# Substitutions in a nanobody against 8 protein

The target is 8 protein, used here as a short, mostly helical chain that may be just one domain of the full protein. The site is a helical surface running out to the C-terminus, and the binder is a 124-residue nanobody (VHH).

Target sequence: MTFGEMAGYTKRFHEIMQLDDQQLRSERLGNLMSDMEVRYQIPIFNKADFNQKNPHVFYLYRAVSQARSL

Starting nanobody: QVQLQESGGGLVQTGGSLRLSCKASGRTFSILSMAWSRQAPGKQREFVASIYPKLGLTYYSGSVKGRFTVSRDNAKETVYLQMNDLKPEDSAVYYCAAPGDDDDYYSGDYYVYWGRGTQVTVSS

Predicted complex (target, then binder):
């Protein structure tokens, strides 16, 4: 993950979290996760090895995932 | 397992300030993401702010951006919510939250631990 990619995903995440509608927010966060999954080839299962090798992707992706429950 | 205790709520006038605290115990605080939500009577719980342990990431709802600041103190195992320019619509019970443990498949992907809340009342 480059600095520019990190900044772009972080900006999109900020904008989503400002939406008032929780259901819409959760849907948009799911879309962001799907885009990251394609971009970084995030595995469906056995993510531990990927997460260890890709700490910035892991931390941001998990932050987005967790926010769906907010 | 984590236990969360909110404090610092109270009655404040419109335009006033208040600082909420959330003490977390039972897990390594320095690696926890933490969030604040609020619920007014008859309304759904709504997101307020979140703070992450790495990369300096903080996020705010549109309704509080520019007025509220979330911060953390790892030595005290505490997250703070500084609330400035308070409005009557900010009146709610404020809850802090933490994610599930990583050893439960997917629970680390959700905020599952919630405190009992602290009441904030903003008078006009």
């Amino acid at each position: 993950m480059t600095f520019g990619e990190m900044a772009g995903y972080t900006k999109r995440f900020h904008e989503i979290m400002q939406l008032d509608d929780q259901q819409l927010r959760s849907e948009r966060l799911g879309n962001l996760m799907s885009d990251m999954e394609v971009r970084y080839q995030i595995p469906i299962f056995n993510k531990a090895d990927f997460n260890q090798k890709n700490p910035h992707v892991f931390y941001l992706y998990r932050a987005v995932s967790q926010a769906r429950s907010l | 397992q984590v236990q969360l205790q909110e404090s610092g709520g109270g009655l404040v006038q419109t335009g006033g300030s208040l600082r909420l605290s959330c003490k977390a115990s039972g897990r390594t605080f320095s690696i926890l993401s933490m969030a604040w939500s609020r619920q007014a009577p008859g309304k759904q719980r709504e997101f307020v702010a979140s703070i992450y342990p790495k990369l300096g990431l903080t996020y705010y709802s549109g309704s509080v951006k520019g007025r509220f600041t979330v911060s953390r103190d790892n030595a005290k195992e505490t997250v703070y919510l500084q609330m400035n320019d308070l409005k009557p619509e900010d009146s709610a019970v404020y809850y802090c939250a933490a994610p599930g443990d990583d050893d439960d498949y997917y629970s680390g992907d959700y905020y599952v631990y919630w405190g009992r809340g602290t009441q904030v009342t903003v008078s006009s």

Numbering runs sequentially along each chain, with no antibody scheme. Nothing here is measured: structures and binding effects are all computational predictions.

In the starting model, the binder's CDR2 lies across target M6, F13, H14, M17, H56, Y59 and A63. CDR3 meets target R62, Q66, S69 and L70, with CDR1 and the framework also reaching this end. Each candidate is built on and compared with the baseline, meaning the best design so far. Substitutions always refer to the binder.

## K54V

K54 in CDR2 rests against target Y59 and hydrogen bonds to it. The binder with K54V is predicted to be a much weaker hit than the baseline. No reliable pose emerges, so there are no new contacts to inspect. A short, branched valine probably cannot reproduce the fit of lysine's slender, flexible chain. K54 stays.

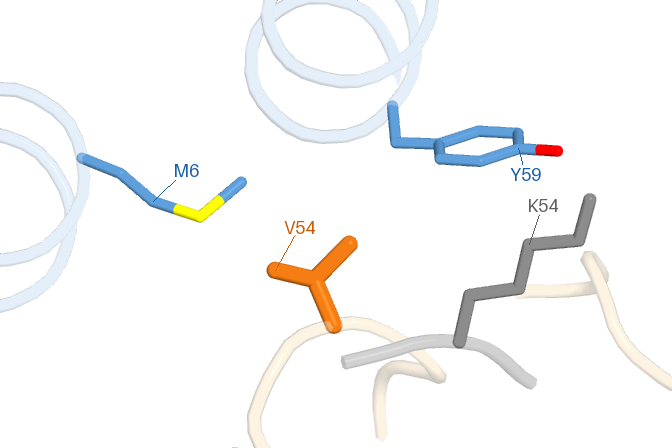
K54V near target M6 and Y59, with the old side chain in gray, the new one in orange and target residues in blue. Throughout, dashed lines are the polar contacts of just the one model drawn; the text counts only contacts that most of the models share.

## V112D

V112 in CDR3 has no consistent contact with the target. Predicted binding after V112D is weaker, so valine stays. The aspartate makes no steady contact either, but others rearrange: binder Y52, for example, loses its hydrogen bond to the backbone of target A63 and picks up F13. The added charge may disturb the loop, though the contacts offer no direct explanation.

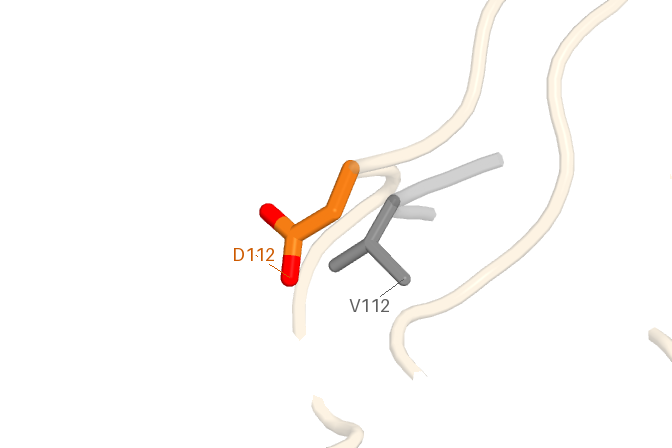
V112D, with no target residue close enough to draw.

## K54R

This candidate replaces the lysine lying against target Y59 with another cation. In the model, K54R behaves as a severely compromised binder and is dropped. Its pose cannot be assigned with confidence. Positive charge is evidently not enough, and arginine's broad, flat tip may fit poorly where lysine's small amine sits.

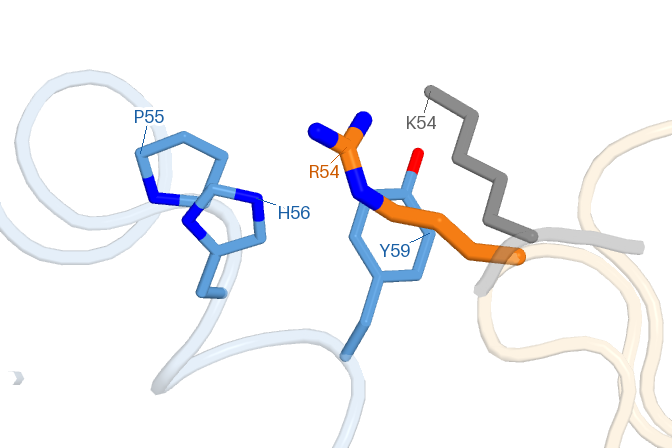
K54R near target P55, H56 and Y59.

## D109Y

D109 in CDR3 only grazes target R62, S65, Q66 and R68. Compared with the baseline, D109Y produces tighter predicted binding and is carried forward.

The tyrosine lies against target K47, Y61, R62 and S65 and hydrogen bonds to N51, while its backbone bonds to S65 and Q66. CDR2 also adjusts, with L55 trading target M6 and H56 for Y59 and L60. The gain likely comes from a ring covering surface that aspartate hardly uses, with a hydroxyl to engage the polar edge.

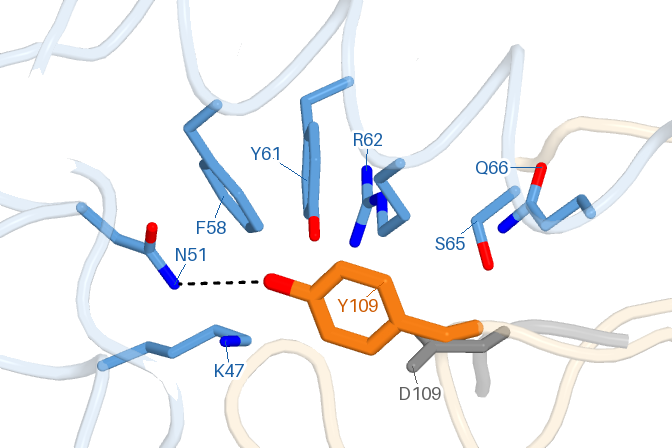
D109Y among target K47, N51, F58, Y61, R62, S65 and Q66.

## P99D

P99, near the start of CDR3, sits against target Q66. The binder with P99D is computed to be a far weaker hit, and proline stays. The model finds no dependable pose. Proline may hold the base of the loop in shape, whereas aspartate frees the backbone and adds charge just ahead of a run of aspartates.

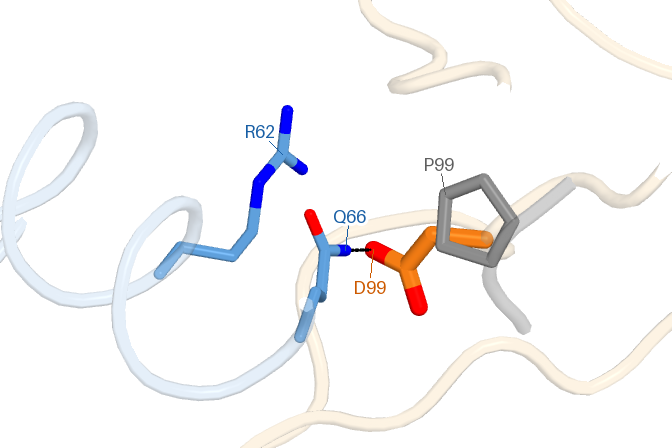
P99D near target R62 and Q66.

## Y109N/Y110H/Y111F

Three neighboring CDR3 tyrosines change together. Y109 covers the patch around target Y61, Y110 leans on target R68, and Y111 touches target Q66 and L70. Predicted binding after Y109N/Y110H/Y111F is stronger, making this the new baseline.

The pose shifts. N109 only brushes target S69, and binder Y105 now contacts target Y61. H110 hydrogen bonds to target S65 and rests on Q66, F111 keeps Q66 and L70, and both use their backbones to bond to S69. Binder D103 loses a salt bridge to target R62. The loop seems to find a better seat on the terminal helix, but this candidate alone cannot assign credit to any one substitution.

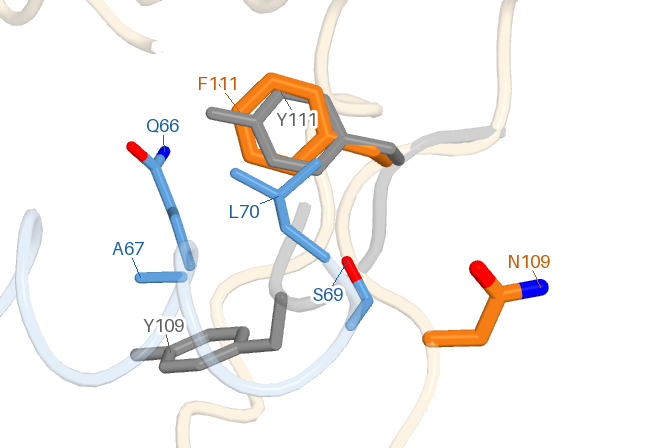
Y109N and Y111F near target Q66, A67, S69 and L70, with the old binder laid onto the new pose.

## F111Y

F111 lies against target Q66 and L70, with a backbone hydrogen bond to S69. This candidate restores its hydroxyl. F111Y behaves as a badly compromised binder in the prediction, so F111 stays.

The ring still touches Q66 and L70, but positions 110 and 111 both lose their backbone bonds to target S69. In this pose, a hydroxyl at the ring's tip may be hard to accommodate and may nudge the loop out of register. Earlier baselines carry tyrosine here, so the penalty may depend on the surrounding loop.

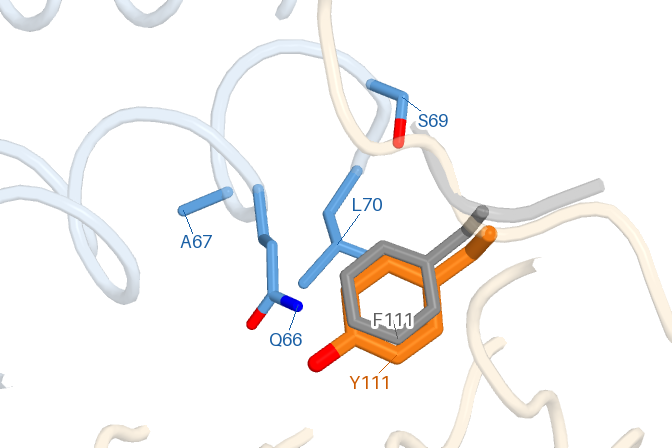
F111Y beside target Q66, A67, S69 and L70.

## H110Y

H110 rests on target Q66 and hydrogen bonds to S65 and, through its backbone, S69. Against the baseline, H110Y produces looser modelled binding and is not kept.

The tyrosine instead lies on target R68 and S69, hydrogen bonding to R68, while binder Y105 loses its hold on target Y61 and S65. The smaller histidine probably lets the loop sit better. These single reversions support both H110 and F111 in this background, while leaving N109's contribution untested.

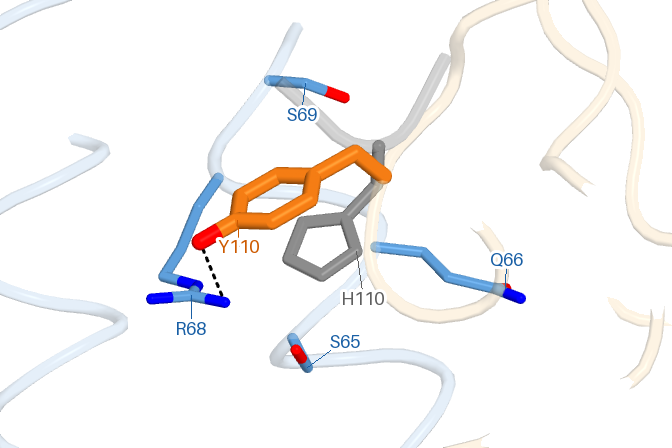
H110Y beside target S65, Q66, R68 and S69.

## S33G

S33 in CDR1 hydrogen bonds to target Q66. The binder with S33G is predicted to be a much weaker hit, so serine stays. Glycine makes no lasting contact, binder H110 loses its backbone bond to target S69, and binder L55 leaves target M6. The small hydroxyl likely helps position the Q66 amide, although glycine's extra flexibility could also contribute.

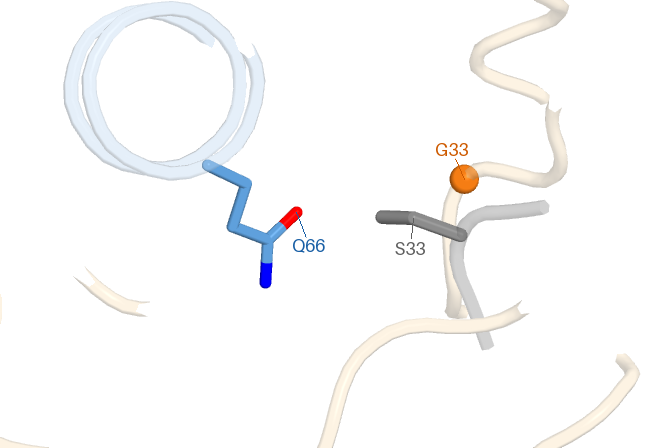
S33G next to target Q66.

## Y59F

The binder's own Y59, in CDR2, sits on target F13, H14 and M17. Computed binding after Y59F is stronger, and this becomes the baseline. Phenylalanine touches the same residues, so the contacts do not explain the gain. Plausibly, this largely nonpolar patch suits a plain ring, which avoids the cost of stripping water from a hydroxyl with no target partner.

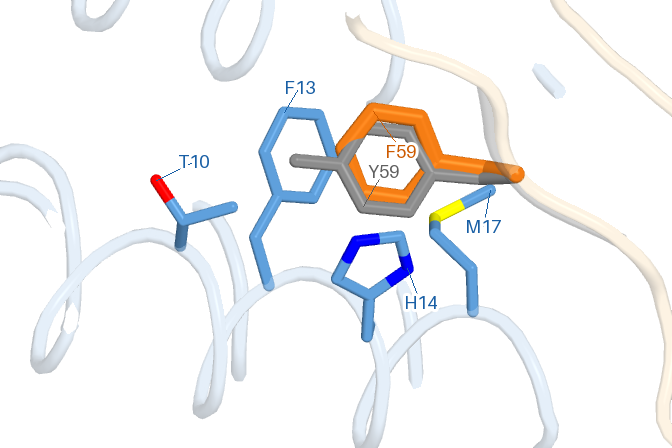
Y59F against target T10, F13, H14 and M17.

## I31D

I31 in CDR1 makes no steady contact with the target. I31D behaves as a binder roughly equivalent to the baseline in the model, and I31 stays. The aspartate forms a salt bridge with target R62. An exposed ion pair often gains little over leaving both charges in water, which may be the case here.

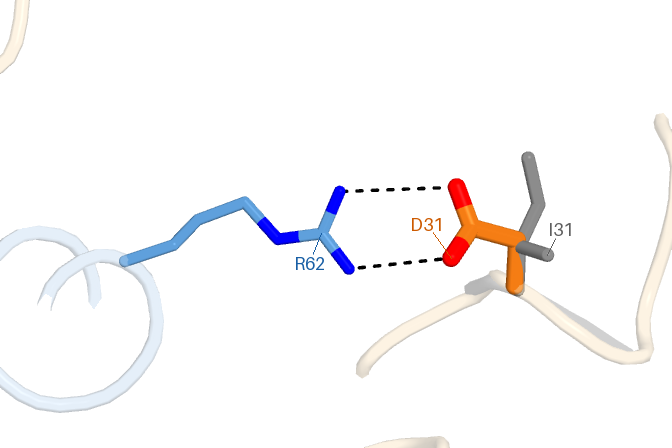
I31D near target R62.

## K54F

In the current baseline, K54 lies against target Y59 without the earlier hydrogen bond. K54F produces looser predicted binding and is set aside.

The phenylalanine touches target H56 as well as Y59, but neighboring binder L55 loses target Y59 and L60, and binder Y105 loses target S65. The rigid ring may displace its neighbor. Along with valine and arginine, this suggests that lysine's particular shape and amine are hard to replace.

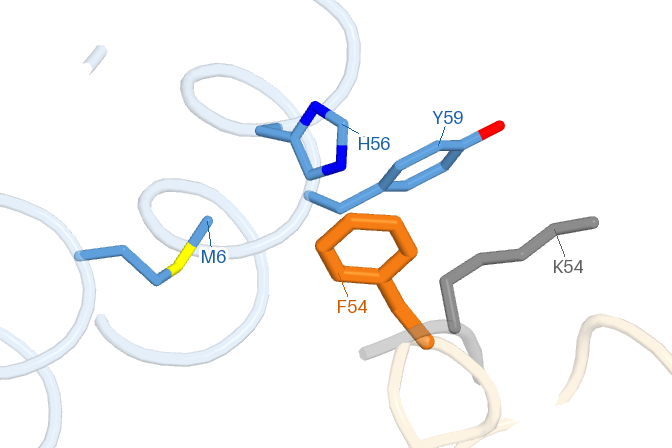
K54F near target M6, H56 and Y59.

## I31M

Here the noncontacting I31 becomes a longer, more flexible hydrophobic residue. The binder with I31M is predicted to be a hit comparable to the baseline, which is retained. Methionine reaches target Y59, but like aspartate, it adds a contact without a clear benefit. Position 31 probably lies too near the rim to matter much.

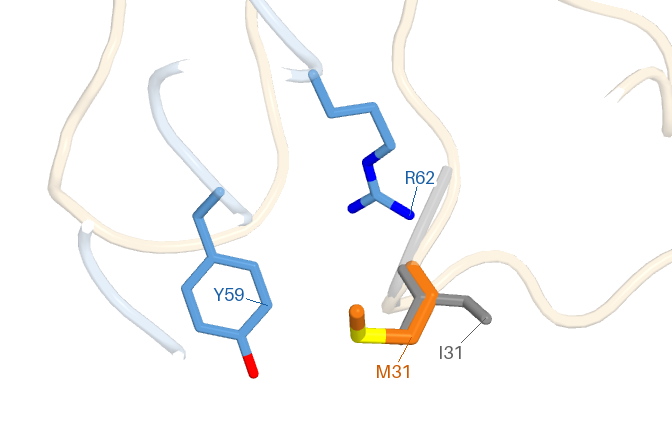
I31M near target Y59 and R62.

## Y105W

Y105 in CDR3 lies against target K47, Y61 and S65. It hydrogen bonds to N51 and, through its backbone, to S65 and R68. Predicted binding after Y105W is about the same, so tyrosine stays.

Tryptophan preserves the backbone bonds and the Y61 contact. It gives up target K47 and N51, reaches F45, N46, F58 and R62, and bonds to the P43 backbone. This region seems roomy enough for either ring, with gains and losses roughly cancelling.

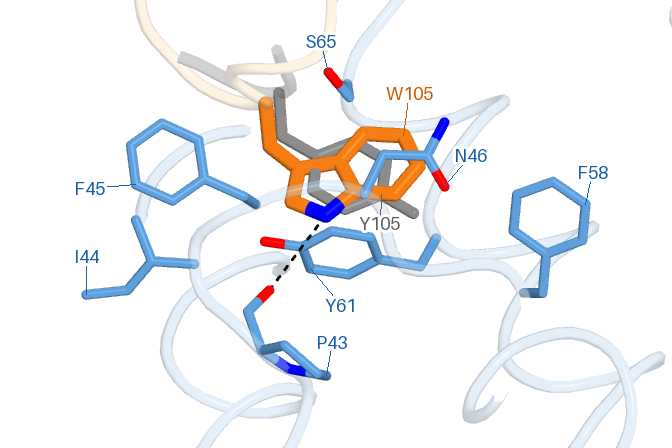
Y105W among target P43, I44, F45, N46, F58, Y61 and S65.

## F111W

This candidate enlarges F111, the ring against target Q66 and L70. In the model, F111W behaves as a binder on a par with the baseline and is not adopted.

Tryptophan keeps both contacts and hydrogen bonds to the backbone of target Q66. Its own backbone bond to target S69 disappears, but binder N109 picks up that serine. Bulk alone therefore seems unlikely to explain the tyrosine result: the indole NH finds a partner on the target, whereas the hydroxyl does not.

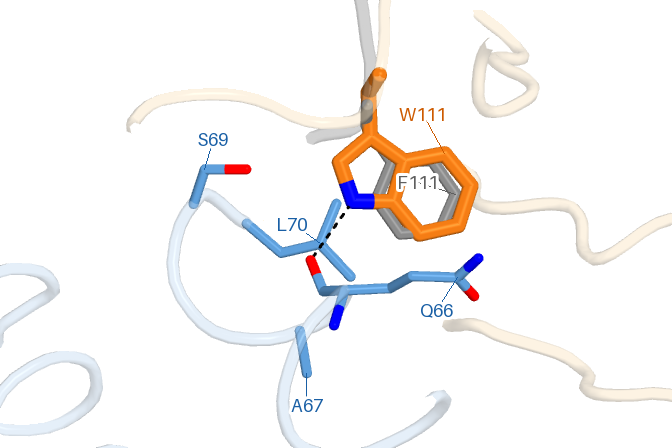
F111W beside target Q66, A67, S69 and L70.

## F111L

The same ring, with its contacts to target Q66, S69 and L70, now becomes an aliphatic side chain. Compared with the baseline, F111L produces looser computed binding, so F111 stays.

Leucine has no consistent target contact, and binder Y106 moves from target M33 and E37 to K47. Hydrophobicity alone appears insufficient, and spanning Q66 and L70 probably takes an aromatic ring's reach and flat face.

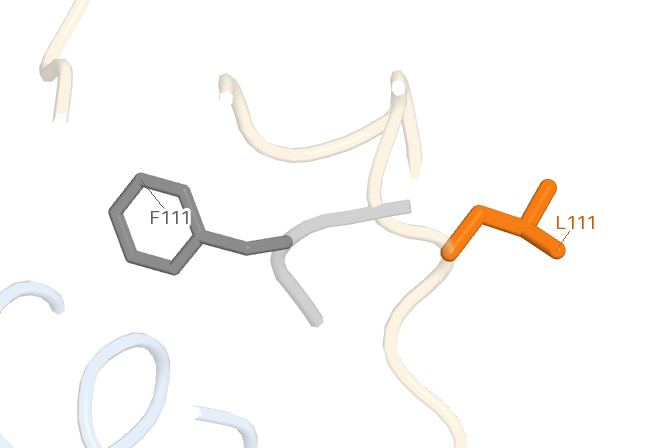
F111L with the old binder laid onto the new pose and no target residue close enough to draw.

## L57Y

L57 in CDR2 touches target L60. The binder with L57Y is modelled as a hit comparable to the baseline, and leucine stays. Tyrosine keeps L60 and adds target T10, while binder L55 loses target M6 and L60. The larger ring seems to redistribute the packing without improving it.

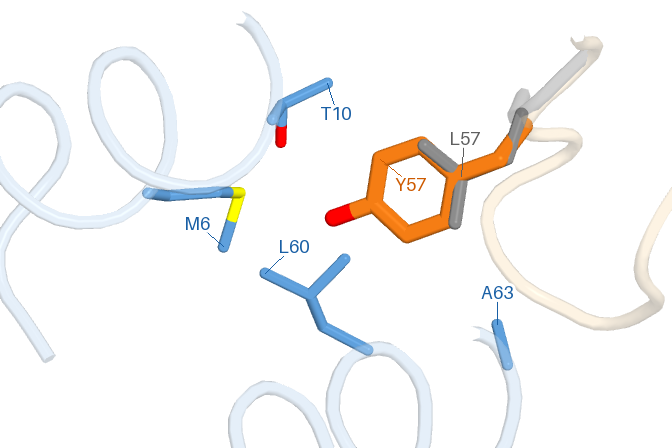
L57Y near target M6, T10, L60 and A63.

## F59H

Binder F59 covers target F13, H14 and M17. Predicted binding after F59H is weaker, so phenylalanine stays.

Histidine keeps those contacts and even hydrogen bonds to target H14. Elsewhere, binder L55, Y105 and Y106 lose target M6, S65 and M33, respectively. The new bond probably fails to repay the cost of putting a smaller, polar ring on this patch, consistent with phenylalanine outperforming tyrosine.

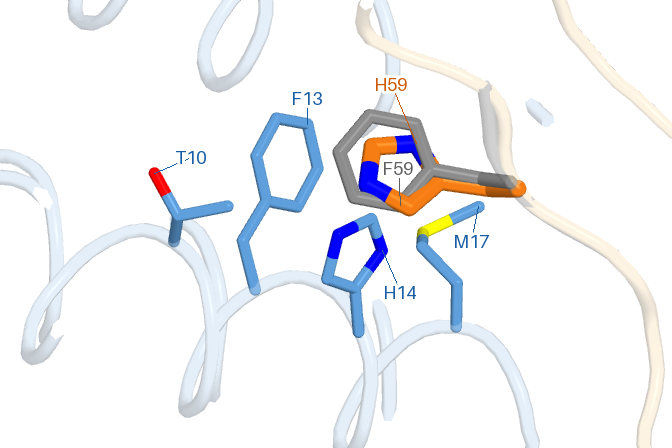
F59H against target T10, F13, H14 and M17.

## F59W

This candidate swaps F59 for a larger aromatic over target F13, H14 and M17. F59W behaves as a severely compromised binder in the prediction and is discarded.

Tryptophan extends the contact to target T10, but binder Y105 loses target Y61 and S65, including its backbone bond to the serine. The extra bulk may tilt the nanobody enough to loosen CDR3, a cost paid well away from the substitution.

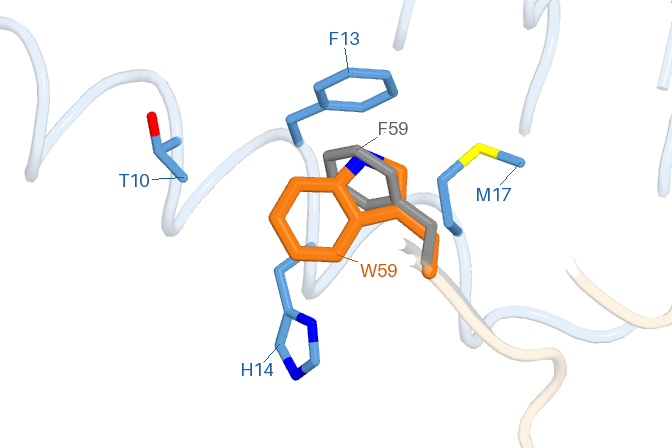
F59W against target T10, F13, H14 and M17.

## The resulting design

The best design carries Y59F/D109N/Y110H/Y111F relative to the start. It is predicted to bind far better than the starting nanobody, and its interface is modelled with confidence.

Final nanobody: QVQLQESGGGLVQTGGSLRLSCKASGRTFSILSMAWSRQAPGKQREFVASIYPKLGLTFYSGSVKGRFTVSRDNAKETVYLQMNDLKPEDSAVYYCAAPGDDDDYYSGNHFVYWGRGTQVTVSS

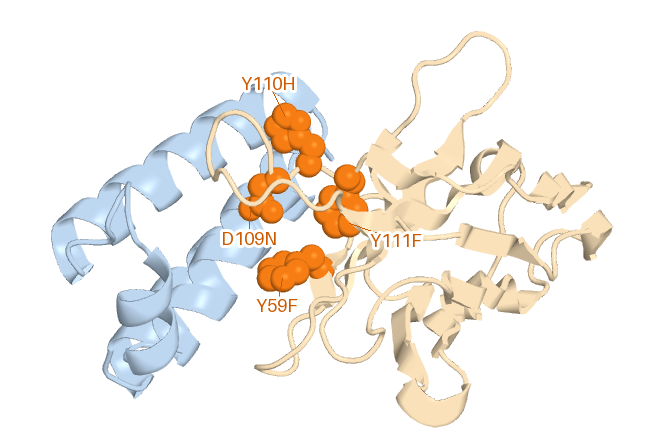
The whole final complex, with the target in pale blue, the binder in pale orange and side chains that differ from the start as orange spheres.

## What this target wants from a binder

At the target's C-terminal end, the predictions favor a small hydrogen-bonding side chain for Q66, supplied by binder S33, with P99 alongside. Binder position 111 needs an aromatic against target Q66 and L70: phenylalanine or tryptophan suits this pose, while tyrosine and leucine do not. Histidine is preferred to tyrosine at 110, although in the final model it is binder N109 that hydrogen bonds to target S65 and Q66.

On target F13, H14 and M17, the predictions favor phenylalanine at binder position 59 over larger or more polar rings. Next to target Y59, they favor lysine at 54, with binder L55 left free to contact target M6, H56, Y59 and L60. The patch around target Y61 appears to welcome a large aromatic, supplied first from binder position 109 and later from 105, where tyrosine and tryptophan do about equally well.

Binder positions 31 and 57 tolerate the substitutions tried without a clear predicted gain. The models argue against aspartate at 99 or 112, glycine at 33, and substitutions that add a local contact while unseating others across the interface.